Biochemist: A loop phenylalanine stands out at this site on the target, an extracellular serine-rich protein from Apiospora. Our binder is a nanobody.

The target sequence: MSFLAWSSCLATLVVVSQCARIRIDVGSNGAPALIYTPRTVTAQVGDIVDFHFIDENAASSVVRGIAGAPCTPYPAKKEGFFNSGFILGEPTGSNVFSVEVNETTPIPIYCSVGGHCRAGMVGYINPGQGDFEAYASGAAALSKNEPPPMVPQTGGVYQQGVENGLIVITFVNAPSGGGGKGGKGGHQWGYGW

The starting binder: QVQLQESGGGLVQAGGSLRLSCAASGSNFGETTFGWYRQAPGKQRELVAVIFRGLTRYADSVKGRFTISRDNAKNTVYLQMDSLRPEDTAVYYCNARDHGPTLSDYWGQGTQVTVSS

Backbone model:
């Protein structure tokens, strides 16, 4: 059996293995507006989840969460953490934050902007039975917004203006200290914190 | 609930500059996405610039000429328009998107910008 499977991974030396790219749209032009589409995905180790930010007049984010503590970021120093930071989208979805899946365990995700998480802007990679519903119910039950992560964009690759397969990698912050662009004026860098 | 008041429109010669202001009230200003849109006669309203906290985004047609900014102390958003061209002639609208428990859009009444050749 042979087949062609192409992604940012090279063609597999072993024909039984392939990498996939999985699209999730962040935001919506319809109702509900505060949504990931799809809200849940199944992914294998080595797959890439591409978060396309499609809402041109609202900021959104994708942050790895903690199943037992909805709208709370996964520990920033722990392996597997990711935070897109705040991203302003556009209708073609050319602003993309991509995360490589390195585990098959369930990974909750949420938007850290304002009240979005409490309003149901949550999702799941590889949910088990009931995982999504428990996370979404717990998020909706919170009495106040949780602060966004206090760390810069990390755990993925941000690409602006992805067109016709052209990939432009833009670092909005340096990983270890907010690099050259955002060093003045508090926490600003072209993304959240 | 949120109210937006634009000002600063007018007539300007090509190559000139103009600064629009949008005063906001009734919003959580620090957690609101603000934008400038424009609509020329017979055309659809189009995005010009968006700001959320320190993040900005511009339409390709205005990059390098227009600058969106905000003054949190005055609850005001600005659009600095430099190197104006006749094709920038339009009604400019301020938009606010409130990130509370619901995502709600609010619009100003618009201000006319006319660029003469």
């Amino acid at each position: 059996m042979s087949f062609l499977a192409w992604s940012s991974c090279l063609a597999t030396l072993v024909v039984v293995s392939q990498c996939a790219r999985i699209r999730i749209d962040v935001g919506s032009n319809g109702a509900p507006a505060l949504i990931y589409t799809p809200r849940t995905v199944t992914a294998q180790v080595g797959d890439i989840v591409d978060f396309h930010f499609i809402d041109e007049n609202a900021a959104s984010s994708v942050v790895r969460g903690i199943a037992g503590a909805p709208c709370t970021p996964y520990p920033a120093k722990k392996e597997g953490f990711f935070n897109s930071g705040f991203i302003l989208g556009e209708p073609t979805g050319s602003n993309v934050f991509s995360v490589e899946v390195n585990e098959t365990t369930p990974i909750p995700i949420y938007c850290s902007v304002g009240g979005h998480c409490r309003a149901g802007m949550v999702g799941y990679i590889n949910p088990g039975q009931g995982d999504f519903e428990a996370y979404a119910s717990g998020a909706a039950a919170l009495s106040k917004n949780e602060p966004p992560p206090m760390v810069p964009q990390t755990g993925g690759v941000y690409q602006q203006g992805v067109e016709n397969g052209l990939i432009v990698i833009t670092f909005v912050n340096a990983p270890s200290g907010g690099g050259g662009k955002g060093g003045k004026g508090g926490h600003q860098w072209g993304y959240g914190w | 609930q949120v109210q937006l008041q634009e000002s600063g429109g007018g007539l300007v010669q090509a190559g000139g500059s103009l600064r629009l202001s949008c005063a906001a009230s009734g919003s959580n200003f620090g957690e609101t996405t603000f934008g400038w849109y424009r609509q020329a006669p017979g055309k659809q309203r189009e995005l010009v610039a968006v700001i959320f906290r320190g993040l900005t985004r511009y339409a390709d047609s205005v990059k390098g000429r227009f600058t969106i900014s905000r003054d949190n102390a005055k609850n005001t958003v600005y659009l600095q328009m430099d190197s104006l061209r006749p094709e920038d002639t339009a009604v400019y609208y301020c938009n606010a998107r409130d990130h509370g428990p619901t995502l709600s859009d609010y619009w100003g009444q618009g201000t006319q910008v006319t660029v003469s050749s």

Structural biologist: That is target Phe86, which the binder's CDR2 loop covers along with target Leu88, while CDR3 reaches target Val113 and His116. Every structure and outcome here is computed, and none rests on a binding measurement.

Biochemist: With asparagine in place of His99 and serine in place of Leu103, both in CDR3, would the binder hold on more firmly?

Structural biologist: Yes, more firmly, by prediction. Asn99 loses histidine's contact with target Ala58 but still lies against Val113 and hydrogen-bonds to His116 and the Gly115 backbone. Ser103 meets target Leu34, as leucine does. These contacts don't explain the gain or single out either substitution. Both enter the parent sequence, our best so far.

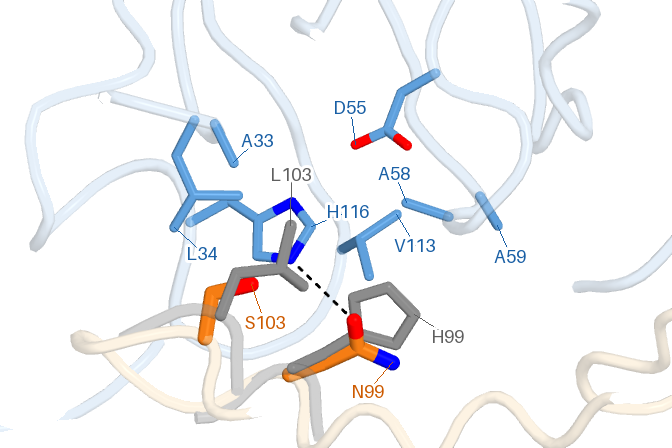
Asparagine in place of His99 and serine in place of Leu103, with old side chains gray, new ones orange, and target residues including Leu34, Val113 and His116 blue. Only one of the repeated predictions is pictured each time, with dashes for its possible hydrogen bonds; the discussion ignores those that don't recur across predictions.

Biochemist: True or false: phenylalanine in place of Leu55 with histidine in place of Arg57, in CDR2, changes binding very little.

Structural biologist: False; predicted binding deteriorates sharply. In the parent sequence, Leu55 rests on target Phe86, Leu88 and Gly192, and Arg57 hydrogen-bonds to the target backbone at Glu56 and Gly89. The variant cannot be placed reliably, so its contacts are unknown.

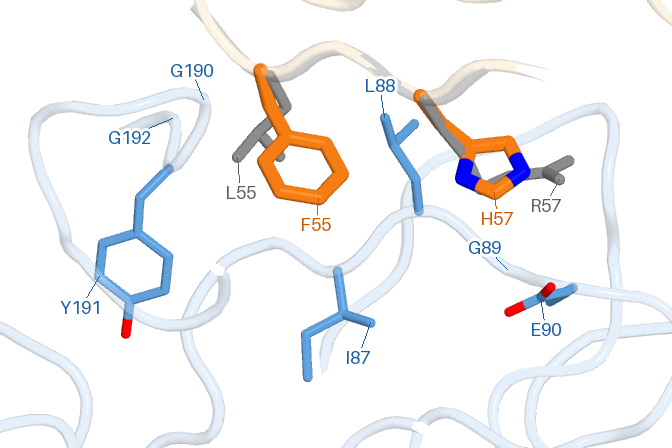
Phenylalanine in place of Leu55 and histidine in place of Arg57, overlaid on the parent pose near target Leu88 and Glu90.

Biochemist: What happens to affinity with just serine in place of Arg57?

Structural biologist: Predicted affinity falls steeply, and no dependable pose remains. Short, uncharged serine probably cannot span target Glu56 and Glu90 as arginine does.

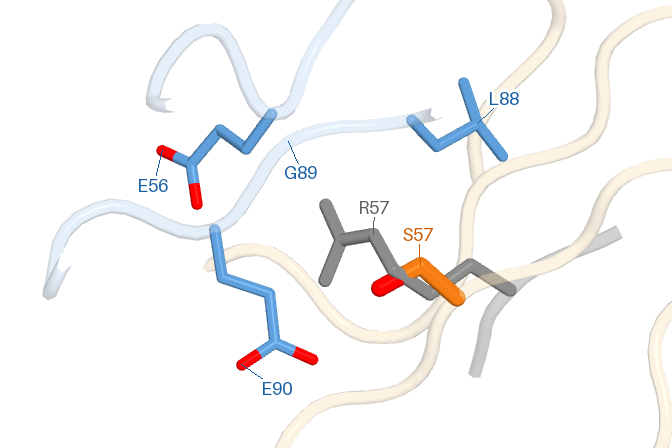
Serine in place of Arg57, beside target Glu56, Gly89 and Glu90.

Biochemist: Would proline in place of Leu55 give a firmer hold?

Structural biologist: No, a far weaker one is predicted, with no trustworthy placement. Proline may both bend CDR2 and withdraw leucine's hydrophobic cover from target Phe86 and Leu88.

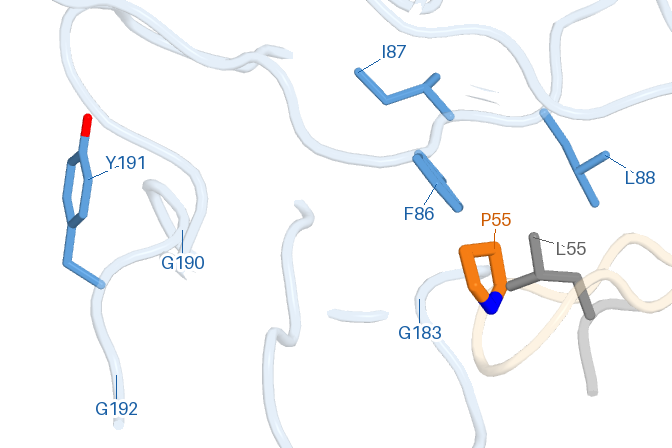
Proline in place of Leu55, near target Phe86 and Leu88.

Biochemist: True or false: glutamate in place of Gly100, in CDR3, makes little difference.

Structural biologist: False; modelled binding improves greatly. Glycine only grazes target Leu34, whereas glutamate hydrogen-bonds to target Asn145. The binder shifts, settling its Pro101 against target Gly115, Arg118 and Ala119. The new bond and packing plausibly work together, and Glu100 joins the parent sequence.

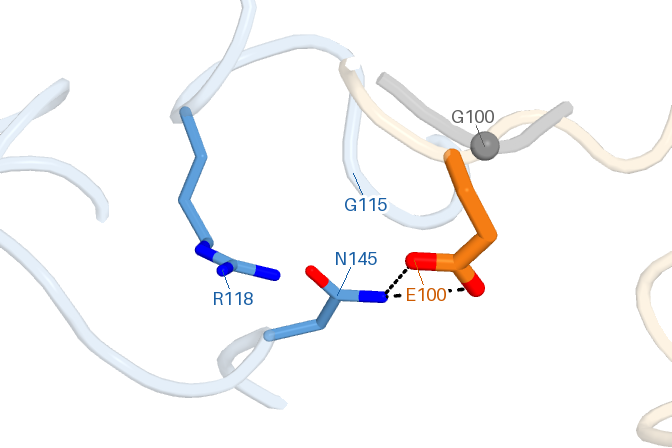
Glutamate in place of Gly100, with target Gly115, Arg118 and Asn145.

Biochemist: How does affinity respond to asparagine in place of Leu55?

Structural biologist: It drops heavily in the prediction, leaving the pose uncertain. Asparagine is about leucine's size but polar, which suggests that target Phe86 and Leu88 need a hydrophobic partner.

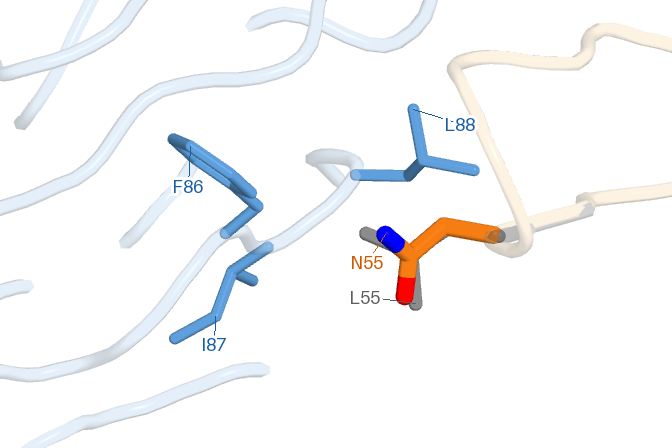
Asparagine in place of Leu55, overlaid on the parent pose by target Phe86 and Leu88.

Biochemist: Would the binder grip more firmly with valine in place of Asn99?

Structural biologist: No, far less firmly, as computed. Asparagine's hydrogen bonds to target Gly115 and His116 vanish, and valine finds no lasting contact. The binder moves, and its Pro101 loses its packing. Valine's branched, nonpolar side chain seems unsuited to this polar spot.

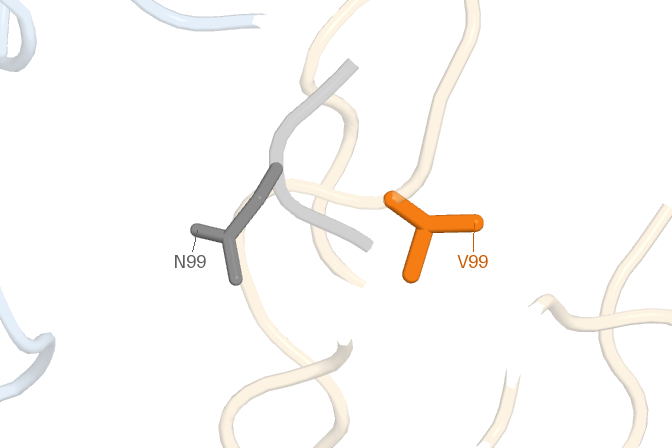
Valine in place of Asn99, with the old binder overlaid on the new pose.

Biochemist: True or false: isoleucine in place of Thr33, in CDR1, with glycine in place of Arg57 hardly alters binding.

Structural biologist: False; predicted binding is much worse, without a credible pose. Thr33 only brushes target Asn57 and Ala59, but Arg57 now forms salt bridges with target Glu56 and Glu90. Losing those is the likelier cause, though isoleucine may contribute.

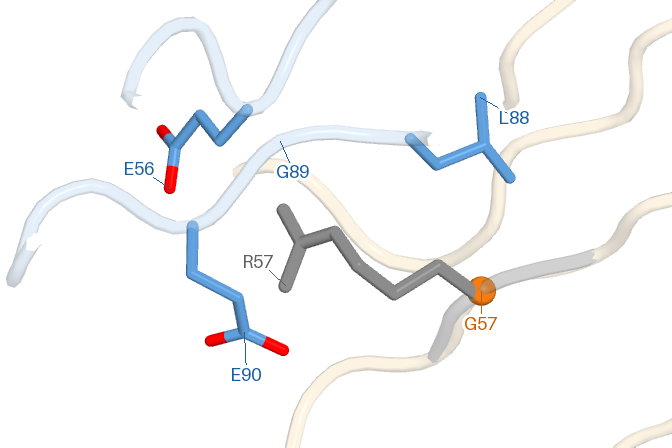
Glycine in place of Arg57, overlaid on the parent pose near target Glu56 and Glu90.

Biochemist: What happens to affinity with asparagine in place of Arg57 and histidine in place of Pro101?

Structural biologist: Computed affinity falls. In a shifted pose, binder Asn57 keeps the hydrogen bond to the target's Gly89 backbone but loses both salt bridges. His101 gives up proline's packing against target Gly115, Arg118 and Ala119. Either loss could matter.

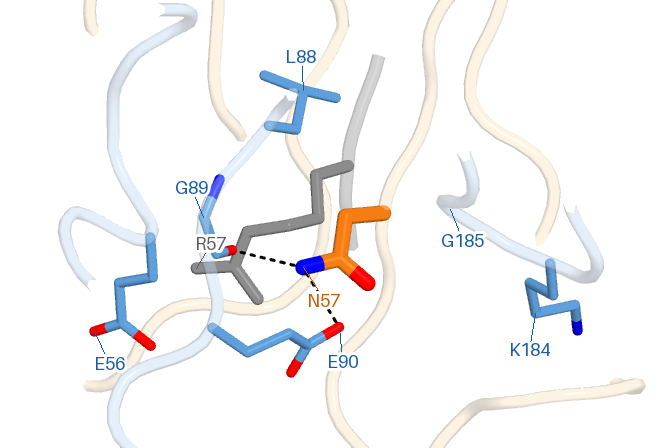
Asparagine in place of Arg57, with target Glu56, Gly89 and Glu90.

Biochemist: Would tyrosine in place of both Phe52, in CDR2, and Glu100 tighten the hold?

Structural biologist: No, the predicted hold is much looser. Tyr52 keeps phenylalanine's contacts with target Ala59, Phe86 and Val113. Tyr100, however, only skims target Asn145, and binder Pro101 comes away as the pose changes. That points toward position 100 without clearing the added hydroxyl at 52.

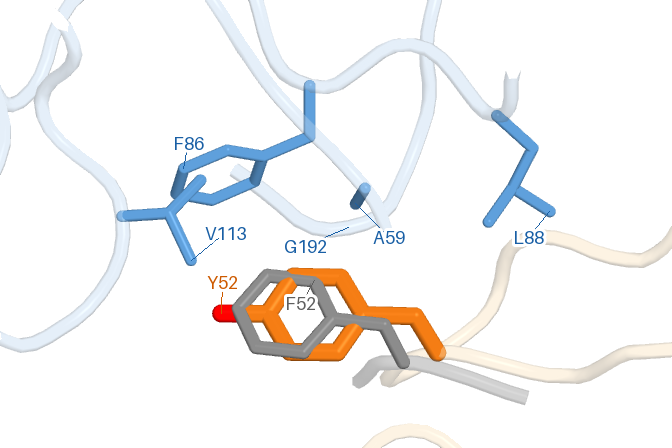
Tyrosine in place of Phe52, among target Ala59, Phe86 and Val113.

Biochemist: True or false: aspartate in place of Gly30, in CDR1, with glutamine in place of Arg53, in CDR2, changes little.

Structural biologist: False; modelled binding deteriorates badly. The contacts don't explain it: position 30 has no stable partner either way, and glutamine meets target Phe86 as arginine does. Both substitutions make the binder more negative, which might matter locally.

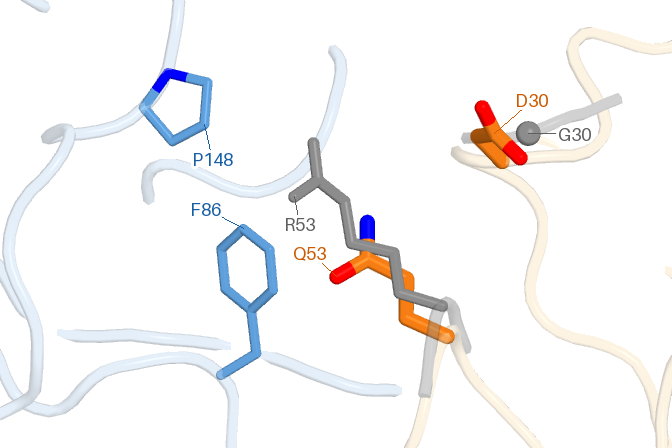
Glutamine in place of Arg53 and aspartate in place of Gly30, with target Phe86 and Pro148.

Biochemist: What becomes of affinity with lysine in place of Arg57 and glutamate in place of neighbouring Tyr58?

Structural biologist: Predicted affinity rises. In an adjusted pose, lysine keeps the salt bridge to target Glu90, loses the one to Glu56, and hydrogen-bonds to the backbone of Glu56 and Gly89. A long, positive side chain apparently suits this acidic patch. Binder position 58 makes no persistent contact before or after, so the source of the gain is unclear. Both substitutions join the parent sequence.

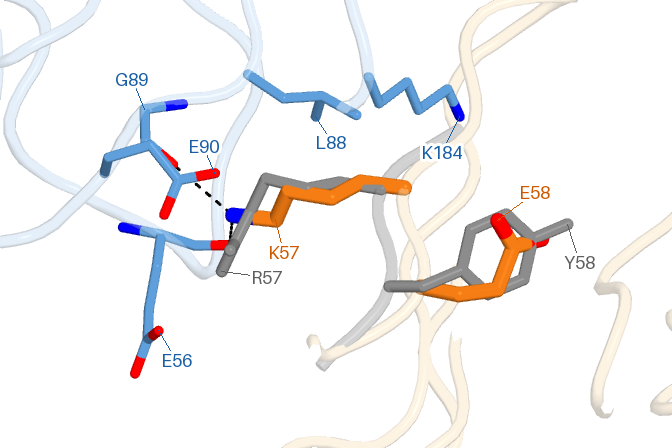
Lysine in place of Arg57 and glutamate in place of Tyr58, with the old binder overlaid on the new pose near target Glu56 and Glu90.

Biochemist: Would the binder hold more firmly with alanine in place of Leu55 and serine in place of Asn99?

Structural biologist: No, far less firmly, by prediction, and the pose moves. Alanine still touches target Phe86 and Leu88 and gains Trp189, but loses Ile87, His187 and Gln188. Serine retains only the backbone bond to target Gly115, giving up Val113 and His116. Both side chains may be too short.

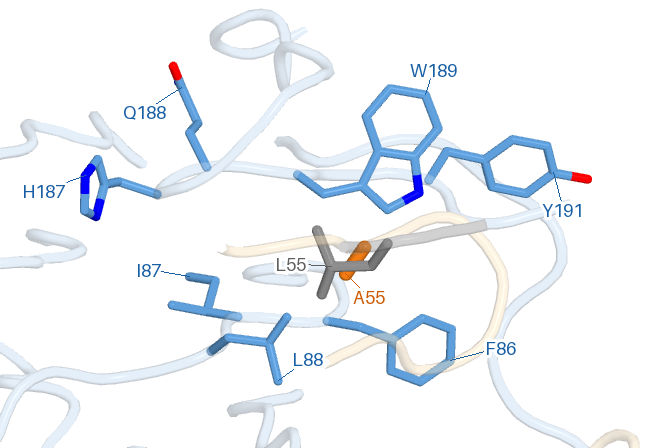
Alanine in place of Leu55, near target Phe86, Leu88 and Trp189.

Biochemist: True or false: proline in place of Val50, in CDR2, with lysine in place of Pro101 leaves binding much the same.

Structural biologist: False; computed binding deteriorates. Pro50 keeps valine's contact with target Leu88, but Lys101 abandons target Gly115, Arg118 and Ala119. The binder shifts, and its Lys57 loses both hydrogen bonds to the target backbone. Proline's compact ring probably fits best at 101, though its replacement is not isolated here.

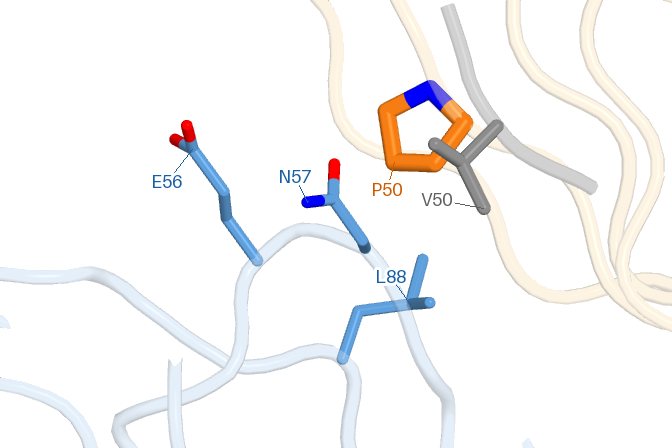
Proline in place of Val50, with target Glu56, Asn57 and Leu88.

Biochemist: What happens to affinity with lysine in place of Thr33 and phenylalanine in place of Leu55?

Structural biologist: It is predicted to fall a long way, and no convincing pose emerges. Thr33 scarcely reaches target Asn57, whereas Leu55 nestles among target Phe86, Ile87, Leu88, His187 and Gln188. Phenylalanine may be too bulky there, although lysine could also interfere.

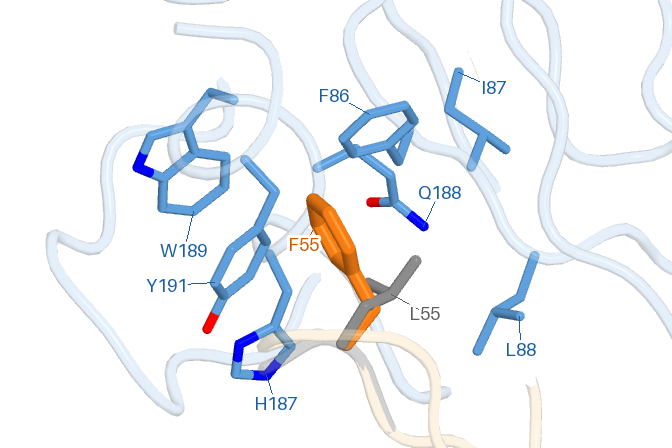
Phenylalanine in place of Leu55, overlaid on the parent pose by target Phe86, Leu88 and His187.

Biochemist: Which design comes out best overall?

Structural biologist: The one carrying Lys57, Glu58, Asn99, Glu100 and Ser103. It is predicted to bind far better than the start, with a confidently modelled interface.

Its sequence: QVQLQESGGGLVQAGGSLRLSCAASGSNFGETTFGWYRQAPGKQRELVAVIFRGLTKEADSVKGRFTISRDNAKNTVYLQMDSLRPEDTAVYYCNARDNEPTSSDYWGQGTQVTVSS

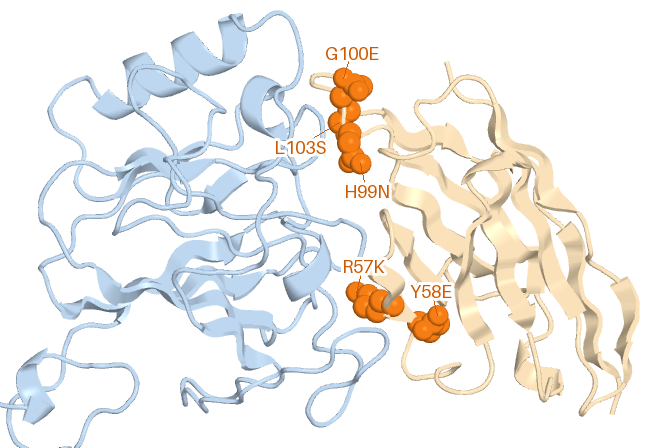
The final complex, with the target pale blue, the binder pale orange and side chains that differ from the start as orange spheres.

Biochemist: So what does this target want from a binder?

Structural biologist: In CDR2, the predictions favor hydrophobic cover for target Phe86 and Leu88, supplied by Val50, Phe52 and Leu55, with Arg53 alongside. They also favor a long, positive side chain at 57, facing target Glu56 and Glu90. In CDR3, they favor Asn99 bonding to target Gly115 and His116, Glu100 reaching target Asn145, and compact Pro101 against the target helix at Arg118 and Ala119.

The clearest things to avoid in the binder are proline or asparagine at 55, serine at 57 and valine at 99. Paired substitutions also caution, less decisively, against resizing Leu55, replacing Glu100 or Pro101, and combining Asp30 with Gln53.